# Mutating a nanobody against a phage tail assembly protein

The target is a bacterial phage tail assembly protein, possibly a single domain of it.

Target sequence: MEKITLEYPVEIDGQNYGELSMRRPVLRDMLIAEQKGGSDLKKESVTFSNLCEVTPEIIQALDMKDYKKLQAVYSGFLS

Starting nanobody: QVQLVESGGGLVQAGGSLRLSCAASRSWILILNMGWYRQAPGKQRELVADISLDGSTNYADSVKGRFTIARDNAKNTAYLQMNSLKPEDTAVYYCNALSVTLLIKELWGQGTQVTVSS

Predicted structure:
């Protein structure tokens, strides 16, 4: 698991999120994303919610600076 | 969905300069490497320059010292400054990028003509 500290914490339903943790993806995660379809951004954001074990609402509420951190962590798993 | 938008080509006299630009059509996407290849008539496409996300650069020997590549990561845009142009630099220049959404994808621009007259 890799930790991502949020510069702009998210509050959803009274719960504050200042940090996310992302697990490494496996091929099943890619297959699920392809099966669900949608835009590339939608597929990516839903996949991040699954890898971080949070609802998509949390990922959707992220500041783009913090979302870019998730993208960087994710791309590091693929290299 | 994501496209590379190119600009800056044209006709210039030998010894002149041109600046090429290449921007990803979406700012949210992660772009790892960006760069240019060129292809003159009857020749294979060849690497001109590339730049990684961290700013590391690579240049073809034929352009070293004359061309400079830079990027603006906030805009997902790369720039190729071409100085001291020679007739042998005449080619179609193609922007190339590696994007990451869930998998790494290679993107190509439509190409822009650079013509250097003597």
């Amino acid at each position: 698991m890799e930790k991502i500290t949020l510069e702009y914490p998210v509050e959803i339903d009274g719960q504050n999120y200042g940090e996310l943790s992302m697990r490494r993806p496996v091929l099943r995660d890619m297959l699920i994303a392809e099966q669900k379809g949608g835009s590339d951004l939608k597929k990516e954001s839903v996949t991040f919610s699954n890898l971080c074990e949070v609802t998509p609402e949390i990922i959707q509420a992220l500041d783009m600076k913090d979302y870019k951190k998730l993208q960087a962590v994710y791309s590091g798993f693929l290299s | 969905q994501v496209q590379l938008v190119e600009s800056g080509g044209g006709l210039v006299q030998a010894g002149g300069s041109l600046r090429l630009s290449c921007a990803a059509s979406r700012s949210w996407i992660l772009i790892l490497n960006m760069g240019w290849y060129r292809q003159a008539p009857g020749k294979q496409r060849e690497l001109v320059a590339d730049i990684s996300l961290d700013g590391s650069t690579n240049y073809a020997d034929s352009v070293k010292g004359r061309f400079t590549i830079a990027r603006d990561n906030a805009k997902n845009t790369a720039y190729l400054q071409m100085n001291s142009l020679k007739p042998e630099d005449t080619a179609v220049y193609y922007c190339n990028a590696l994007s990451v959404t869930l998998l790494i994808k290679e993107l190509w621009g439509q190409g822009t003509q650079v013509t250097v007259s003597s």

The site is mostly helical, mixing hydrophobic and charged side chains. At the start, the nanobody's CDR1 meets target D40, L41, K68 and Q71, while CDR3 meets target M30, D40, K43, E44, T47 and Y74. All structures and outcomes here are computed predictions, not laboratory measurements.

Numbering is sequential along each chain, not an antibody scheme. Every mutation is in the binder, and each mutant is compared with the template, the best design so far.

## 1. S99I, L103M and I104R

Problem: Are S99I, L103M and I104R, all in CDR3, a good idea for binding?

Solution: Yes, predicted affinity rises. R104 rests against target S79, where isoleucine had no steady partner. Position 103 trades a faint touch on target M30 for one on L78, position 99 still makes no lasting contact, and binder T101 eases off target D40. No mutation can be credited individually. This mutant becomes the template.

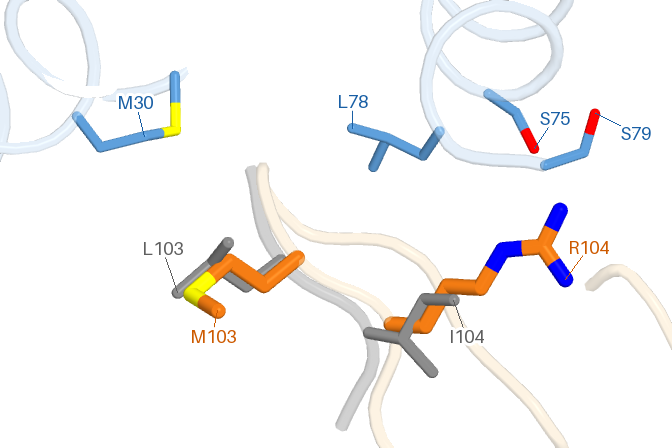
I104R and L103M near target M30, L78 and S79, with old side chains gray, new ones orange and target residues blue. Each close-up shows one of several predicted models, with close polar atoms joined by dashes; only those that persist from model to model count as bonds in the text.

## 2. L102W

Problem: Is the CDR3 mutant L102W a stronger binder than the template?

Solution: No, it is predicted to be far weaker. Leucine nestles among target K43, E44, T47 and Y74, with a backbone hydrogen bond to Y74. With tryptophan, no reliable binding arrangement emerges, perhaps because the space cannot take its large rings.

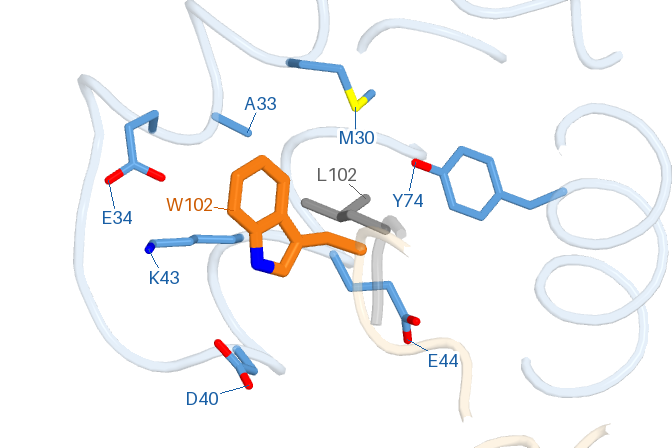
L102W among target K43, E44 and Y74.

## 3. L32F, M103I and R104N

Problem: Could L32F in CDR1, with M103I and R104N, cost the binder some grip?

Solution: Yes, the modelled grip loosens greatly. In the template, L32 grazes target S75, M103 brushes target L78 and R104 leans on target S79. The mutant cannot be placed with confidence, and the responsible change is unclear.

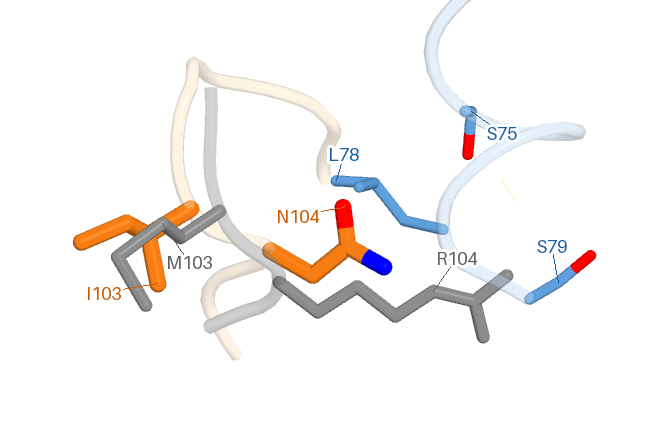
R104N and M103I near target S75, L78 and S79.

## 4. L102E

Problem: L102E: good idea or bad idea for binding?

Solution: Bad idea; predicted binding drops sharply. Leucine's contacts give way to an uncertain placement. Although target K43 offers a positive charge, glutamate probably pays heavily for shedding water beside the acidic target E44.

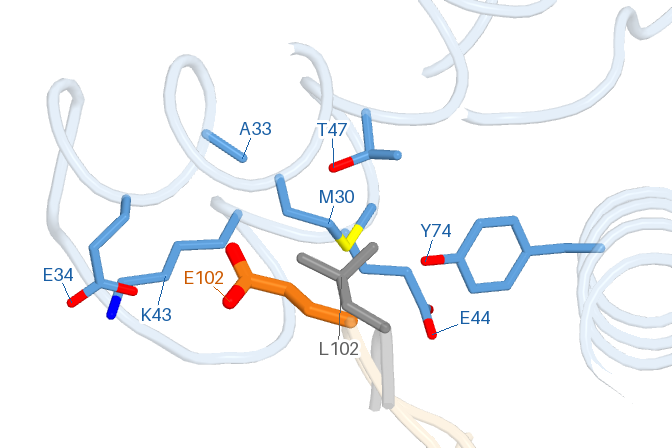
L102E beside target K43, E44, T47 and Y74.

## 5. S27A, V100A and L102I

Problem: Does combining S27A in CDR1 with V100A and L102I make a stronger binder?

Solution: No, a far weaker one is predicted, with no dependable docking. S27 bonds to target K68 through the backbone, which alanine could in principle preserve. V100 and L102 both lie against target Y74, so shrinking one and reshaping the other may undermine that patch, though the effects are inseparable.

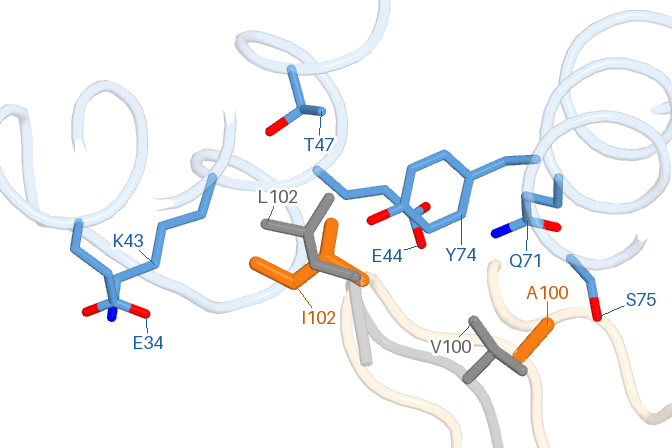
L102I and V100A near target E44, T47 and Y74.

## 6. L30I, L32N and L102M

Problem: Could L30I and L32N in CDR1, plus L102M, weaken the binder's hold?

Solution: Yes, the computed hold is much looser. The leucines at 30, 32 and 102 meet target Q71, S75 and the Y74 patch respectively. Replacing them all leaves the complex ill defined, without showing which matters most.

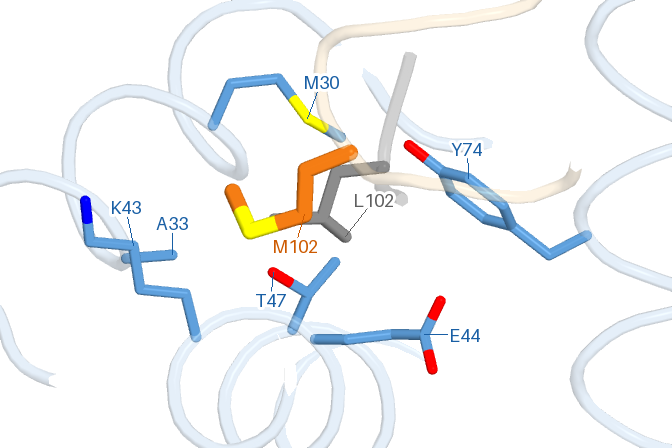
L102M among target K43, E44, T47 and Y74.

## 7. L102K

Problem: Is L102K a good idea or a bad one?

Solution: A bad one; expected affinity falls steeply. Lysine might pair with target E44, yet no convincing complex replaces leucine's fit. Since glutamate also fares poorly, the spot seems to prefer an uncharged side chain.

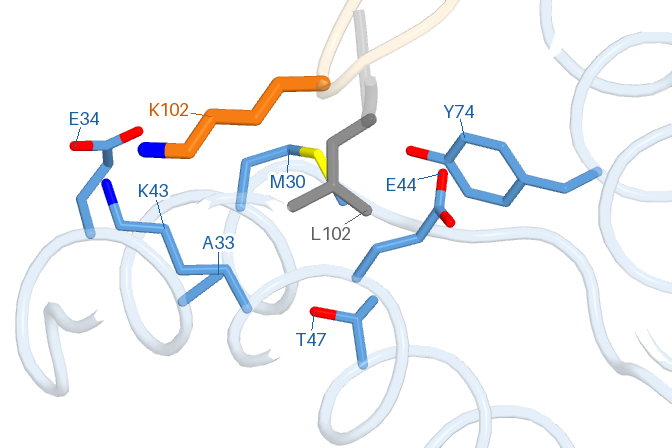
L102K, laid onto the earlier design's pose, near target K43, E44 and Y74.

## 8. L32A

Problem: Does L32A bind more strongly than the template?

Solution: No, far more weakly in the prediction. L32 only skims target S75, yet with alanine the binder's position becomes uncertain. So light a contact does not explain this; leucine may support the binder's own loops.

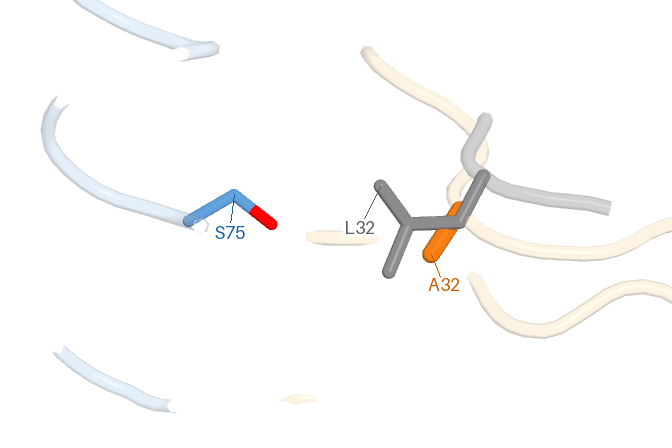
L32A near target S75.

## 9. L30H

Problem: Could L30H cost the binder some of its grip?

Solution: No, the predicted grip tightens. Histidine keeps leucine's contact with target Q71 and also reaches A72, although binder L102 loses its packing against target Y74. A flat, polar ring plausibly suits this partly polar helix surface. L30H joins the template.

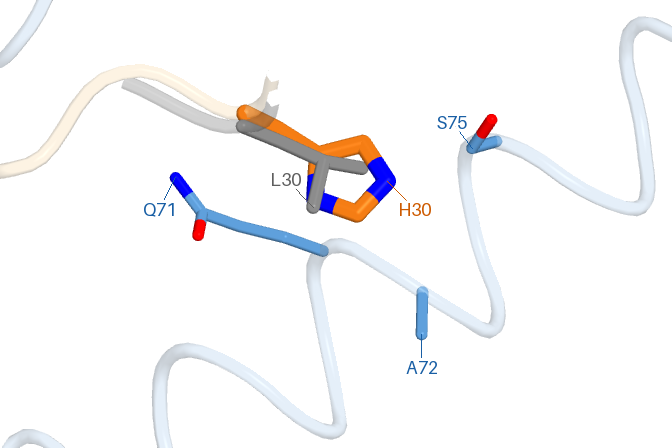
L30H beside target Q71, A72 and S75.

## 10. W28F, H30L and L102F

Problem: W28F and H30L in CDR1, with L102F: good idea or bad?

Solution: Bad; modelled binding plunges, and no trustworthy arrangement remains. The mutations disturb W28 against target D40 and L41, H30 against target Q71 and A72, and L102 against target K43 and T47. Earlier templates dock with leucine at 30, so suspicion falls more on the phenylalanines, though neither is isolated.

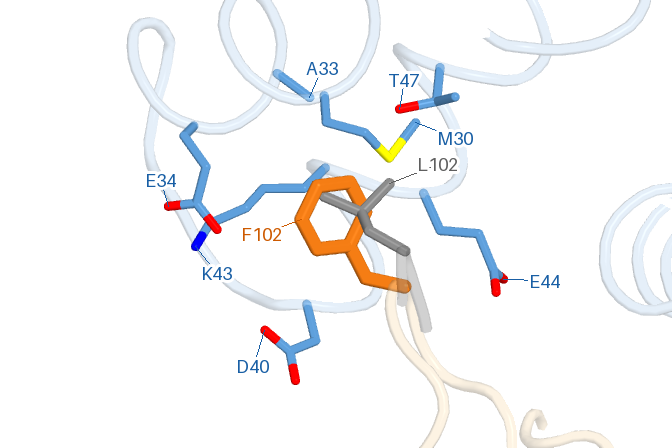
L102F near target K43, E44 and T47.

## 11. W28M

Problem: Is W28M a stronger binder than the template?

Solution: No, it is computed to be much weaker. Tryptophan covers target D40 and L41 and makes a backbone hydrogen bond to target Q71. Methionine yields no settled complex, suggesting that a flexible chain cannot replace the broad, rigid ring system.

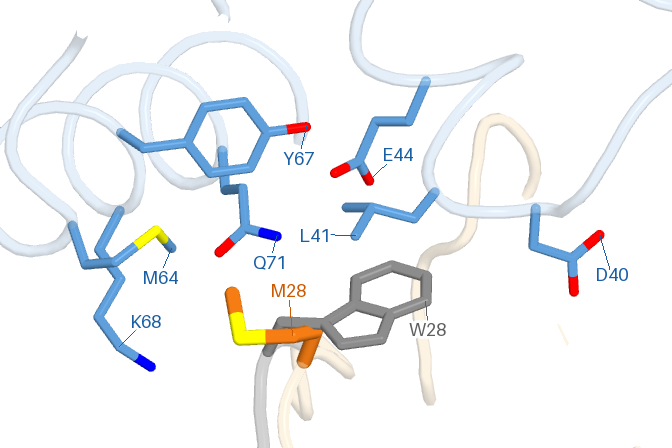
W28M near target D40, L41 and Q71.

## 12. R104G

Problem: Could R104G loosen the binder's grip?

Solution: Yes, the predicted loss is large. Arginine lies against target S79, whereas the glycine mutant has no assured placement. Besides removing that contact, glycine may leave CDR3 too flexible.

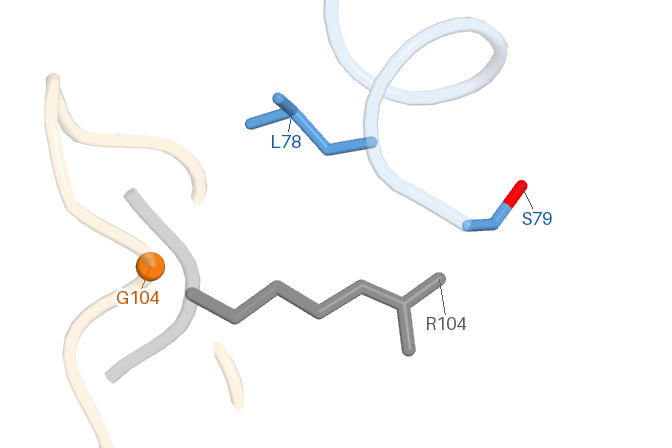
R104G near target L78 and S79.

## 13. L102R

Problem: L102R: good or bad for binding?

Solution: Bad; expected binding drops a long way. Leucine touches target K43 and T47 and bonds to target Y74 through the backbone, while arginine leaves the docking unresolved. Bulk and charge probably both count against it.

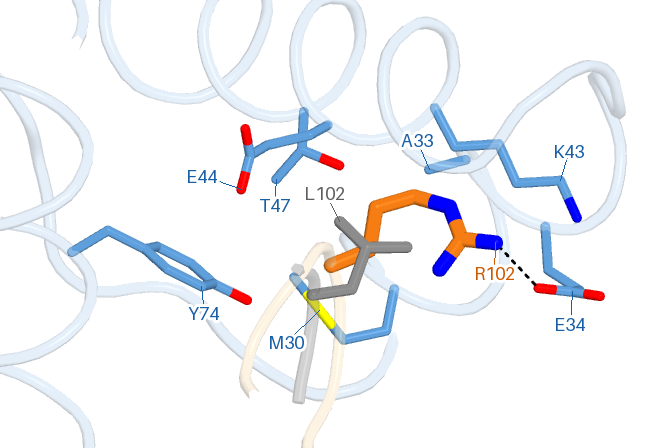
L102R among target K43, E44, T47 and Y74.

## 14. T101I

Problem: Does T101I in CDR3 make a stronger binder?

Solution: Yes, stronger by prediction. Threonine only brushes target D40, E44 and Y74, but isoleucine sits firmly against D40. Binder L102 regains its packing with target Y74, while binder R104 slips off target S79. Isoleucine keeps threonine's branching and adds nonpolar surface, which may seat the loop better. T101I enters the template.

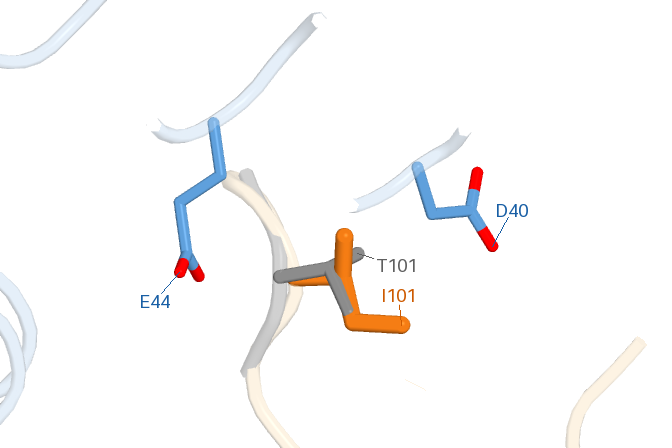
T101I beside target D40 and E44.

## 15. I101R

Problem: Could I101R cost the binder some grip?

Solution: Yes, the modelled grip is far looser. Arginine keeps the contact with target D40 and adds a salt bridge to it, and binder R104 returns to target S79. Binder L102 loses its packing with target Y74, but that also happens with L30H, so contacts alone do not explain the drop. A compact, branched residue may hold the loop better.

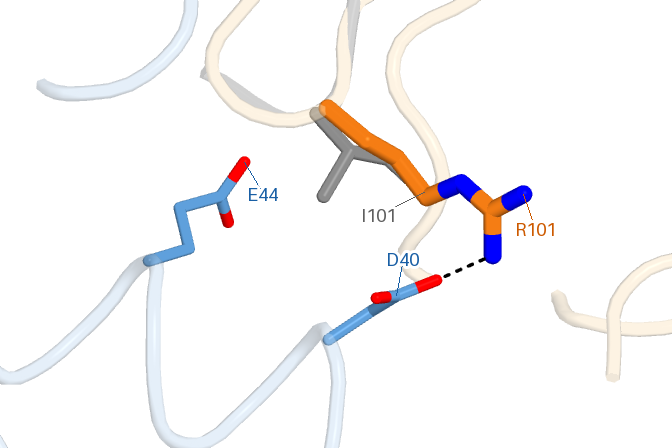
I101R beside target D40 and E44.

## 16. K105Y

Problem: Is K105Y in CDR3 a good idea or a bad idea?

Solution: Neither, really; predicted binding holds steady. K105 forms a salt bridge with target D40 in the starting design, but by now neither lysine nor tyrosine contacts the target steadily. The template keeps lysine.

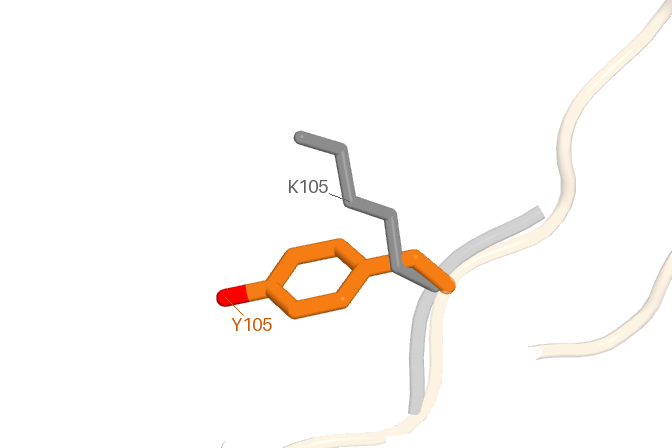
K105Y, with no target residue close enough to be drawn.

## What this target wants

The best design is mutant 14, carrying L30H, S99I, T101I, L103M and I104R. It is predicted to bind far better than the start, with moderate confidence in its interface.

Final sequence: QVQLVESGGGLVQAGGSLRLSCAASRSWIHILNMGWYRQAPGKQRELVADISLDGSTNYADSVKGRFTIARDNAKNTAYLQMNSLKPEDTAVYYCNALIVILMRKELWGQGTQVTVSS

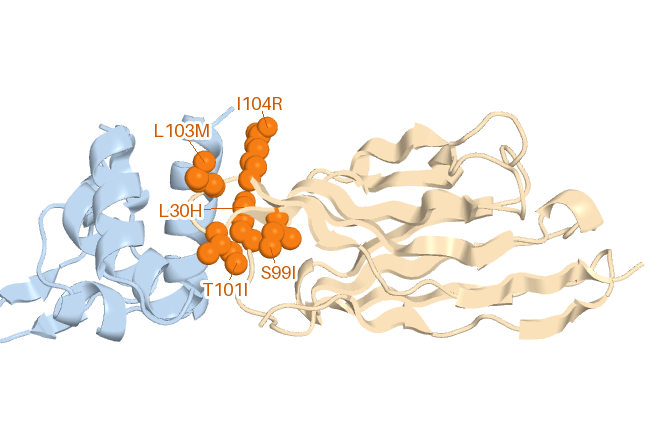
The final complex, with the target pale blue, the binder pale orange and side chains differing from the start as orange spheres.

In CDR1, the predictions favor a broad aromatic W28 over target D40 and L41, and a polar H30 ring against target Q71 and A72. In CDR3, they favor branched hydrophobic residues: V100 against target Y74, I101 against target D40, and L102 among target K43, E44, T47 and Y74. Backbone hydrogen bonds from W28 to target Q71 and from L102 to target Y74 accompany this packing.

The predictions argue against charge or tryptophan at 102, arginine at 101 and methionine at 28. They also discourage stripping L32 or R104 down to tiny residues, despite their sparse contacts, while position 105 tolerates tyrosine. Charged as this site is, close fit appears to matter more than added salt bridges.